Client: The target is an ATP synthase alpha subunit C-terminal domain-containing protein from leotiomyceta: MAVSDMVPLIFAGVNGLLDTIPVNKILSWEADLLAHLKSSHPEIQQTIEKEGQVSKETEAKLKETIVAFNKSFSA

The starting nanobody, numbered sequentially along its chain, is: QVQLQESGGGLVQPGGSLRLSCAASGSISSVFAYGWYRQAPGKQRELVAAIDDDGVPLYADSVKGRFTISRDNAKNTVYLQMNSLKPEDTAVYYCTAYVREYNKTYWGQGTQVTVSS

Folding the sequences together gives this model.
Amino acid sequence: MAVSDMVPLIFAGVNGLLDTIPVNKILSWEADLLAHLKSSHPEIQQTIEKEGQVSKETEAKLKETIVAFNKSFSA
Amino acid sequence: QVQLQESGGGLVQPGGSLRLSCAASGSISSVFAYGWYRQAPGKQRELVAAIDDDGVPLYADSVKGRFTISRDNAKNTVYLQMNSLKPEDTAVYYCTAYVREYNKTYWGQGTQVTVSS
Repeated sequence: MAVSDMVPLIFAGVNGLLDTIPVNKILSWEADLLAHLKSSHPEIQQTIEKEGQVSKETEAKLKETIVAFNKSFSA
Repeated sequence: QVQLQESGGGLVQPGGSLRLSCAASGSISSVFAYGWYRQAPGKQRELVAAIDDDGVPLYADSVKGRFTISRDNAKNTVYLQMNSLKPEDTAVYYCTAYVREYNKTYWGQGTQVTVSS
């Protein structure tokens, strides 16, 4: 798993952004989130890969994107 | 459930070093990811570093090159080695742990780090 794929998952976990996702759906959530980032928000993963770190700006965008994704995922 | 206990905070001069520890205990089989957050007075809480169960680290840009996160899975403990400390690093540092089997994130009570001459 690439660093740019792991960062969003680690971030979601340590930030408590998965509390609303059922345990039995976590694996599909991971797959769907990564697909969503690659198709709709590739700049987030590209920035993480290029910089090897997370700026405050990237952190804020990542949180916003995951929160919005979780709403549509639960639907 | 899971309890997190931070230690290692304190007062240190600029340029100094501290090592924070956080021990996880309770009903756990494994922690998927640990994180360290900090909150300075009047500021929002911010991510400092995180590490997954394969040992892959993630750092905030403000601390990369100065701080090192590591974990000891046998002891269910995460560490933050803080070198070249600056006054802007002054904050309460919080440990987090995400346990995938419960799909829940746990937080410690925090430890104060003060960098002042």

Consultant: Nothing here is measured; every structure and every change in binding is a model's prediction.

Client: What happens with phenylalanine 32 to histidine in CDR1 and asparagine 103 to glycine in CDR3?

Consultant: Computed binding goes down, with no reliable pose, so the starting design remains the template. Phe32 has no steady contact, but Asn103 hydrogen-bonds to the target's Leu18 and Ile21 backbone. Removing that side chain is the likelier cost.

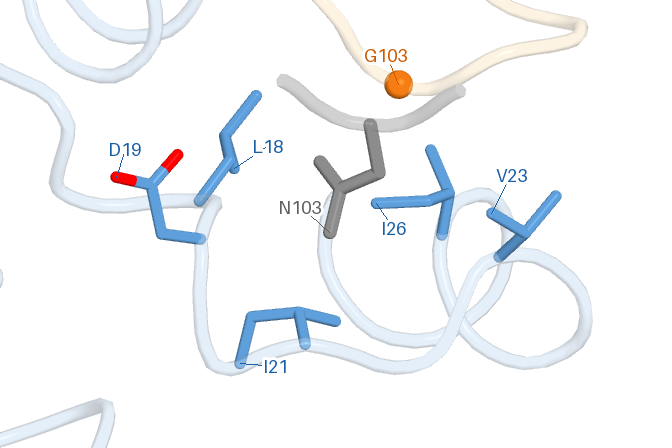
Asparagine 103 to glycine near Leu18, Ile21 and Ile26, with the old side chain gray, the new residue orange and the target blue. Each close-up shows one of several predicted models, with close polar atoms joined by dashes; a bond that most other predictions lack is treated as absent in the text.

Client: And alanine 33 to lysine, aspartate 52 to glutamate and leucine 58 to aspartate?

Consultant: Computed binding falls sharply, and no dependable pose emerges. The original residues lie by the target's helical Met6, Val7, Ile10 and Val14, a greasy surface that probably resents added charge.

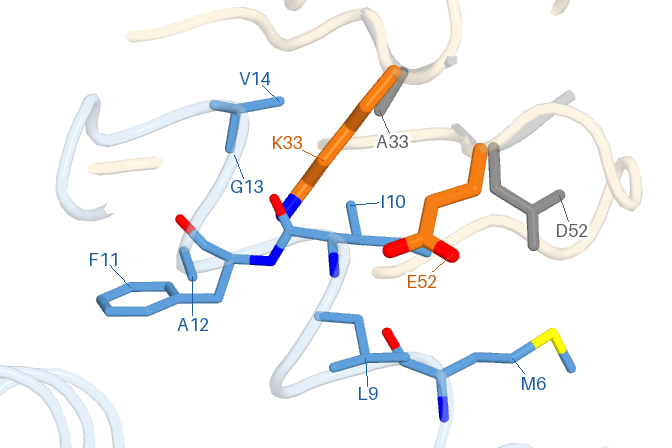
Aspartate 52 to glutamate and alanine 33 to lysine near Met6, Ile10 and Val14, overlaid on the template's pose.

Client: What about aspartate 52 to serine with asparagine 103 to threonine?

Consultant: Computed binding goes up, and this becomes the template. Ser52 in CDR2 keeps the target's Ile10 and drops Met6, which binder Phe32 picks up. Thr103 retains the bond to the target's Ile21 and trades Leu18 for Val23. Shedding a charge beside hydrophobic residues may help, though neither edit is isolated.

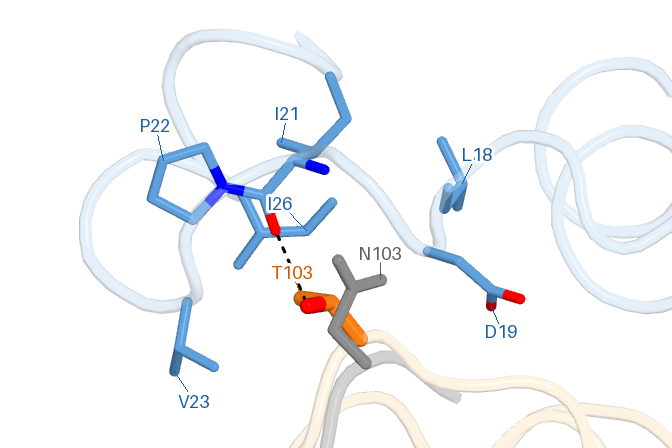
Asparagine 103 to threonine near Leu18, Ile21, Val23 and Ile26.

Client: Alanine 50 to serine, aspartate 54 to glutamate and arginine 100 to serine?

Consultant: That sends computed binding far down and leaves the pose uncertain. Arg100's salt bridge to the target's Glu30 cannot survive, and Ser50 brings a hydroxyl to where alanine meets the target's Val14. Either could hurt; Asp54 has no steady contact to lose.

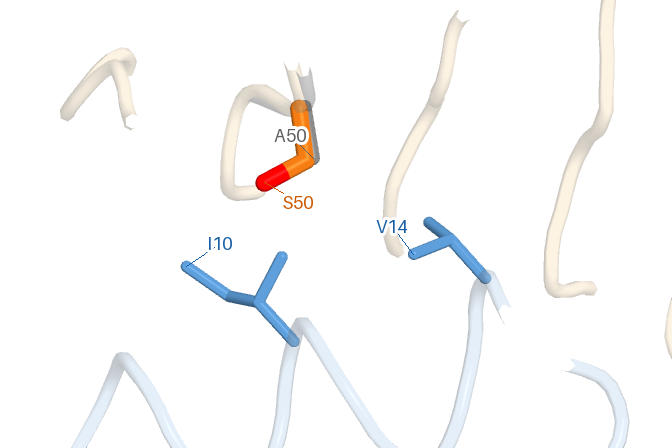
Alanine 50 to serine near Ile10 and Val14, overlaid on the template's pose.

Client: How does leucine 58 to phenylalanine fare with tyrosine 102 to leucine?

Consultant: There is a large drop in computed binding, without a trustworthy pose. Leu58 rests against the target's Val7 and Val54, while Tyr102 only grazes its Val23. Those contacts don't explain the drop.

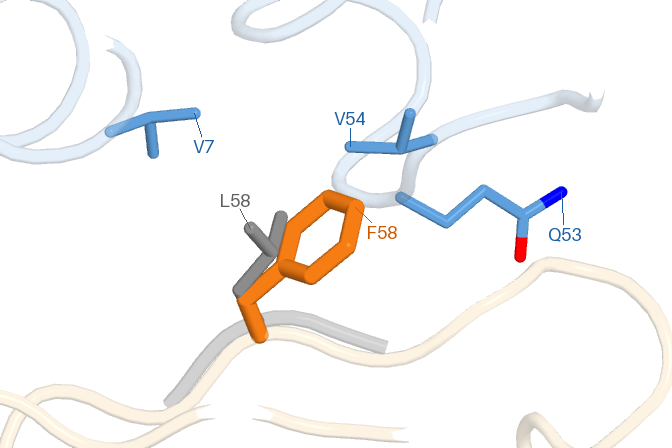
Leucine 58 to phenylalanine near Val7 and Val54, overlaid on the template's pose.

Client: Suppose we combine valine 56 to phenylalanine, proline 57 to threonine and leucine 58 to phenylalanine?

Consultant: Computed binding goes up greatly, and all three CDR2 edits enter the template. Val56 reaches only the target's Val3, whereas Phe56 also covers Met6, Val7 and Ile10. Phe58 adds Ile10 and Phe11 to leucine's partners, and Thr57 makes no steady contact. The rings plausibly bury the hydrophobic helix together, although Phe58's previous showing suggests its surroundings matter.

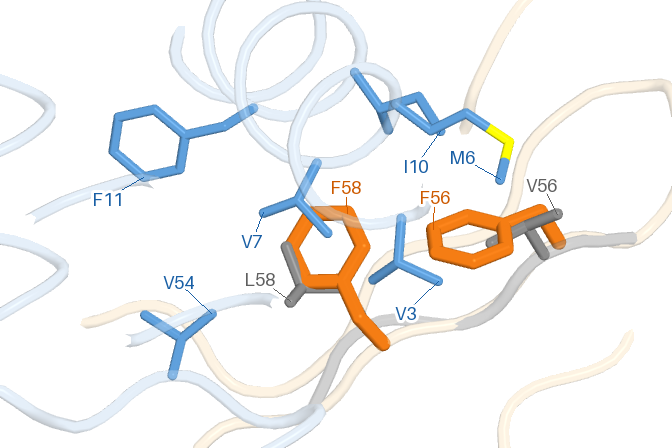
Valine 56 and leucine 58 to phenylalanine near Val3, Met6, Val7, Ile10, Phe11 and Val54.

Client: What does tyrosine 98 to arginine do alone?

Consultant: It drives computed binding steeply down, with no credible pose. Tyr98 in CDR3 lies against the target's Gly13 and Leu18. A flat ring probably fits over glycine as a flexible, charged chain cannot.

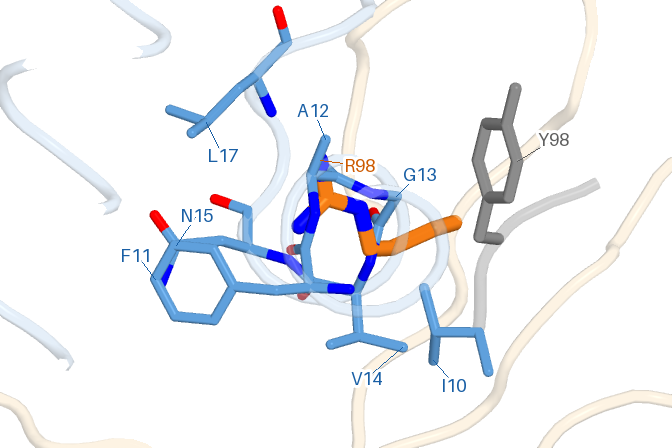
Tyrosine 98 to arginine near Gly13 and Val14, overlaid on the template's pose.

Client: Phenylalanine 56 to tyrosine, plus threonine 96 to arginine?

Consultant: Computed binding drops heavily, and the pose is unresolved. Tyrosine adds a hydroxyl to the ring covering the target's hydrophobic helix, while arginine may crowd the spot where Thr96 bonds to the target's Val14 backbone. The blame can't be divided.

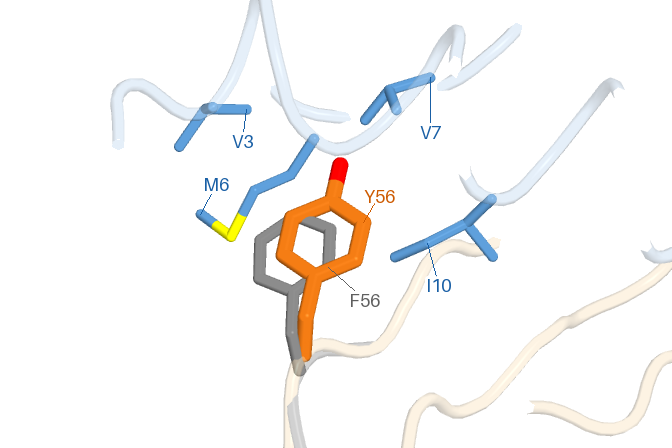
Phenylalanine 56 to tyrosine near Val3, Met6, Val7 and Ile10, overlaid on the template's pose.

Client: And tyrosine 34 to tryptophan with phenylalanine 56 to methionine?

Consultant: Down goes computed binding, by a wide margin. Met56 keeps only the target's Val3, and Trp34 brushes Ile10 instead of Val14. The pose shifts, breaking framework Tyr37's hydrogen bond to the target's Asn15 and Glu46's salt bridge to its Lys56. Either edit might unseat the binder.

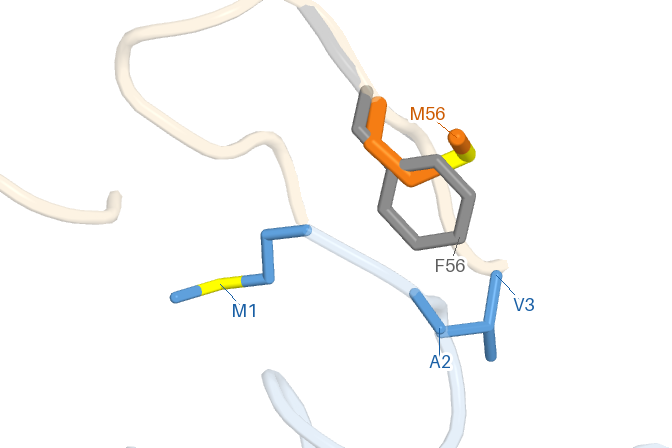
Phenylalanine 56 to methionine near Met1, Ala2 and Val3, with the old binder overlaid on the new pose.

Client: What of phenylalanine 58 to tryptophan and threonine 103 to valine?

Consultant: Computed binding ends up much lower. Trp58 holds the target's Val54 but loses Val7, Ile10 and Phe11, suggesting it is too bulky. Val103 touches more of the target's loop, yet lacks the hydroxyl to bond with Ile21.

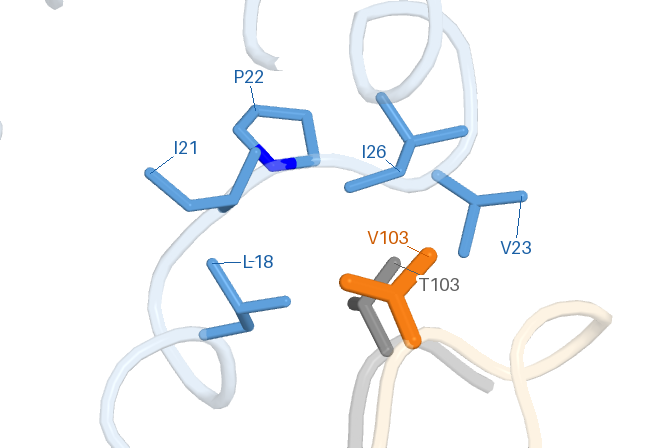
Threonine 103 to valine near Leu18, Ile21, Val23 and Ile26.

Client: Just phenylalanine 58 to methionine?

Consultant: Computed binding goes down. Met58 keeps the target's Val7, Ile10 and Val54 but misses Phe11, and framework Asp61 loses its backbone bond to Val54. The ring seems to offer a fit that greasiness alone does not.

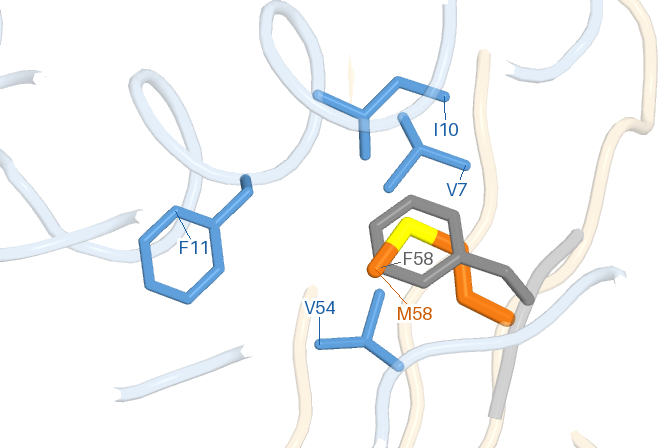
Phenylalanine 58 to methionine near Val7, Ile10, Phe11 and Val54.

Client: How about aspartate 54 to tyrosine and valine 99 to isoleucine?

Consultant: The pair takes computed binding up, giving a new template. Tyr54 settles against the target's Met6, where aspartate has no steady contact, and binder Trp107 now meets the target's Asn15. Position 99 makes no lasting contact either way, so tyrosine is the likelier contributor.

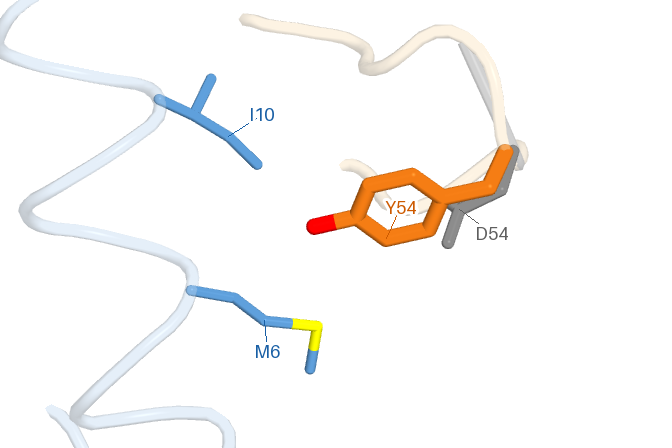
Aspartate 54 to tyrosine near Met6 and Ile10.

Client: Tyrosine 59 to lysine, together with threonine 96 to serine?

Consultant: Computed binding goes a long way down. Ser96 preserves the bond to the target's Val14, but Lys59 loses tyrosine's backbone pairing with the target's Val54, as does binder Asp61. Tyrosine may help hold that stretch of backbone in place.

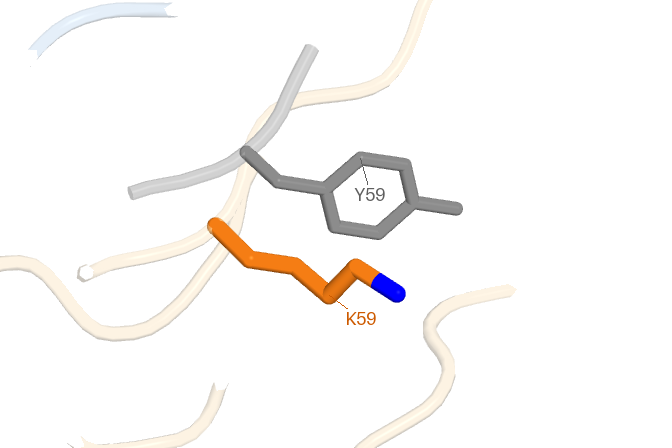
Tyrosine 59 to lysine, with no target residue near enough to draw.

Client: And phenylalanine 56 to valine with threonine 103 to serine?

Consultant: The result is a steep fall in computed binding. Val56 gives up the target's Val3 and Val7. Ser103 still bonds to the target's Ile21, and adds Leu18, but loses Ile26. Both smaller side chains presumably bury less hydrophobic surface.

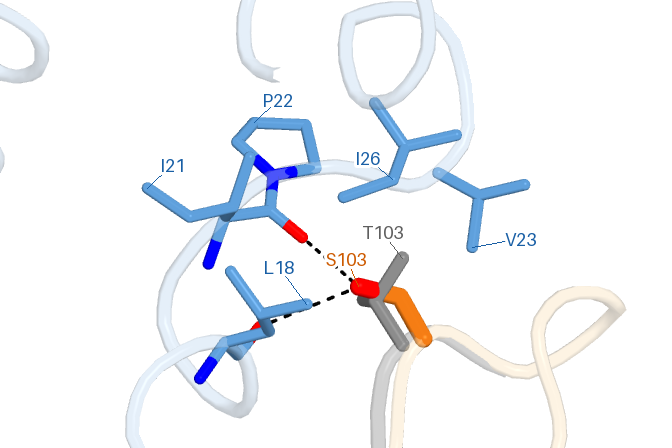
Threonine 103 to serine near Leu18, Ile21, Val23 and Ile26.

Client: What follows from arginine 100 to phenylalanine?

Consultant: Computed binding plunges, and no convincing pose is found. Arg100 lies against the target's Ile26 and pairs with its Glu30. A ring cannot supply that salt bridge, which therefore looks important.

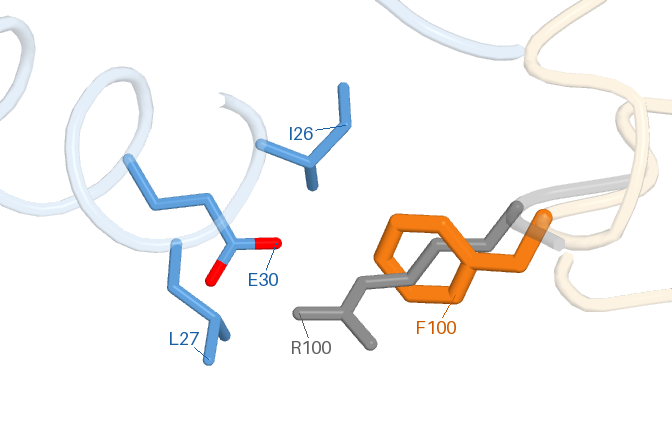
Arginine 100 to phenylalanine near Ile26, Leu27 and Glu30.

Client: Tyrosine 102 to leucine by itself?

Consultant: Computed binding goes up, so Leu102 joins the template. Both residues merely skim the target's Val23, and although binder Lys64 regains a bond to the target's Gly52 backbone, the contacts offer no clear explanation. This edit also featured in a much poorer variant, so context evidently matters.

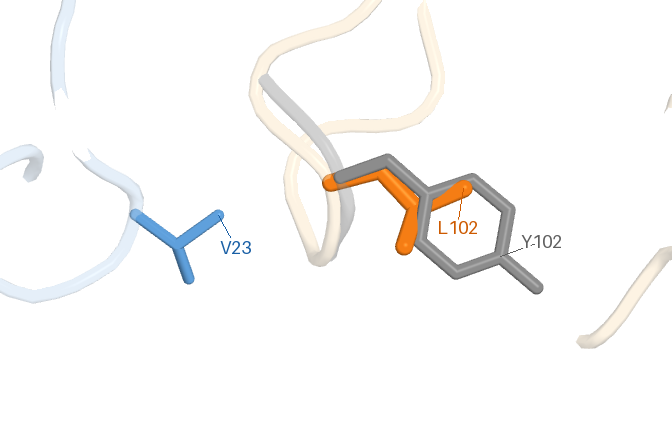
Tyrosine 102 to leucine near Val23.

Client: What about threonine 103 to glutamine?

Consultant: It pulls computed binding far down, with no settled pose. Threonine bonds to the target's Ile21 backbone while nestling against Val23 and Ile26. Glutamine is probably too long to do both.

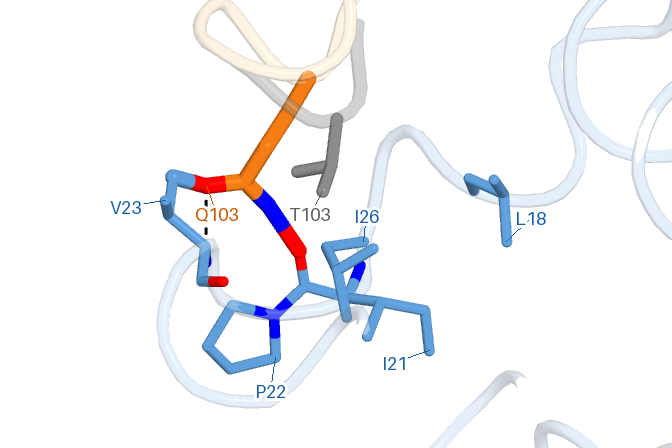
Threonine 103 to glutamine near Ile21, Val23 and Ile26.

Client: Phenylalanine 58 to isoleucine and tyrosine 98 to histidine?

Consultant: Computed binding goes down sharply, and the pose is in doubt. Isoleucine removes the ring by the target's Phe11, and histidine offers Gly13 and Leu18 a smaller, more polar one. Both positions have proved sensitive alone, so either may be responsible.

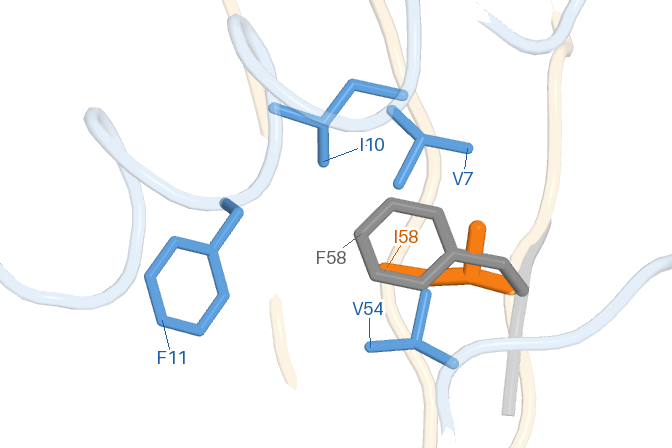
Phenylalanine 58 to isoleucine near Val7, Ile10, Phe11 and Val54.

Client: And phenylalanine 56 to valine with glutamate 101 to methionine?

Consultant: Computed binding goes down, so the template stays. Val56 again loses the target's Val3 and Val7, while position 101 hardly reaches Val23 with either residue. The missing ring is the probable cause.

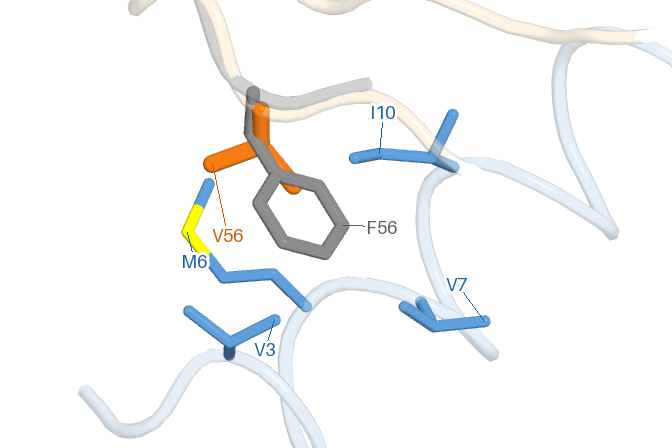
Phenylalanine 56 to valine near Val3, Met6, Val7 and Ile10.

Client: Which design comes out best overall?

Consultant: The template carrying Ser52, Tyr54, Phe56, Thr57, Phe58, Ile99, Leu102 and Thr103. Its computed binding is far above the start's, and its interface is confidently predicted.

Its sequence is: QVQLQESGGGLVQPGGSLRLSCAASGSISSVFAYGWYRQAPGKQRELVAAISDYGFTFYADSVKGRFTISRDNAKNTVYLQMNSLKPEDTAVYYCTAYIRELTKTYWGQGTQVTVSS

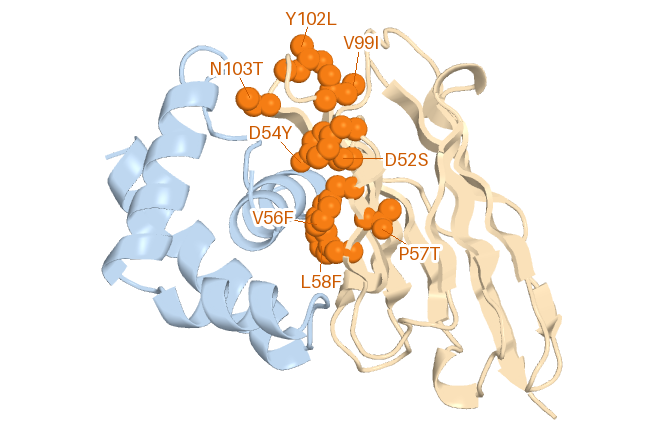
The final complex, with the target pale blue, the binder pale orange and side chains that differ from the start as orange spheres.

Client: So what does this target want from a binder?

Consultant: The predictions favor hydrophobic cover from CDR2 over the target's helix from Val3 to Phe11: phenylalanine at 56 and 58, probably helped by tyrosine at 54 and a small, neutral residue at 52. In CDR3, they favor Tyr98 over the target's Gly13 and Leu18, Arg100 against its Glu30, and threonine at 103, which combines a bond to the target's backbone with hydrophobic contact.

They also favor keeping binder Tyr59 and Asp61 paired with the target's Val54, Tyr37 on its Asn15 and Glu46 on its Lys56. The things to avoid are added charge against the hydrophobic helix, smaller or bulkier substitutes for the two phenylalanines, a long side chain at 103, and loss of the positive charge at 100.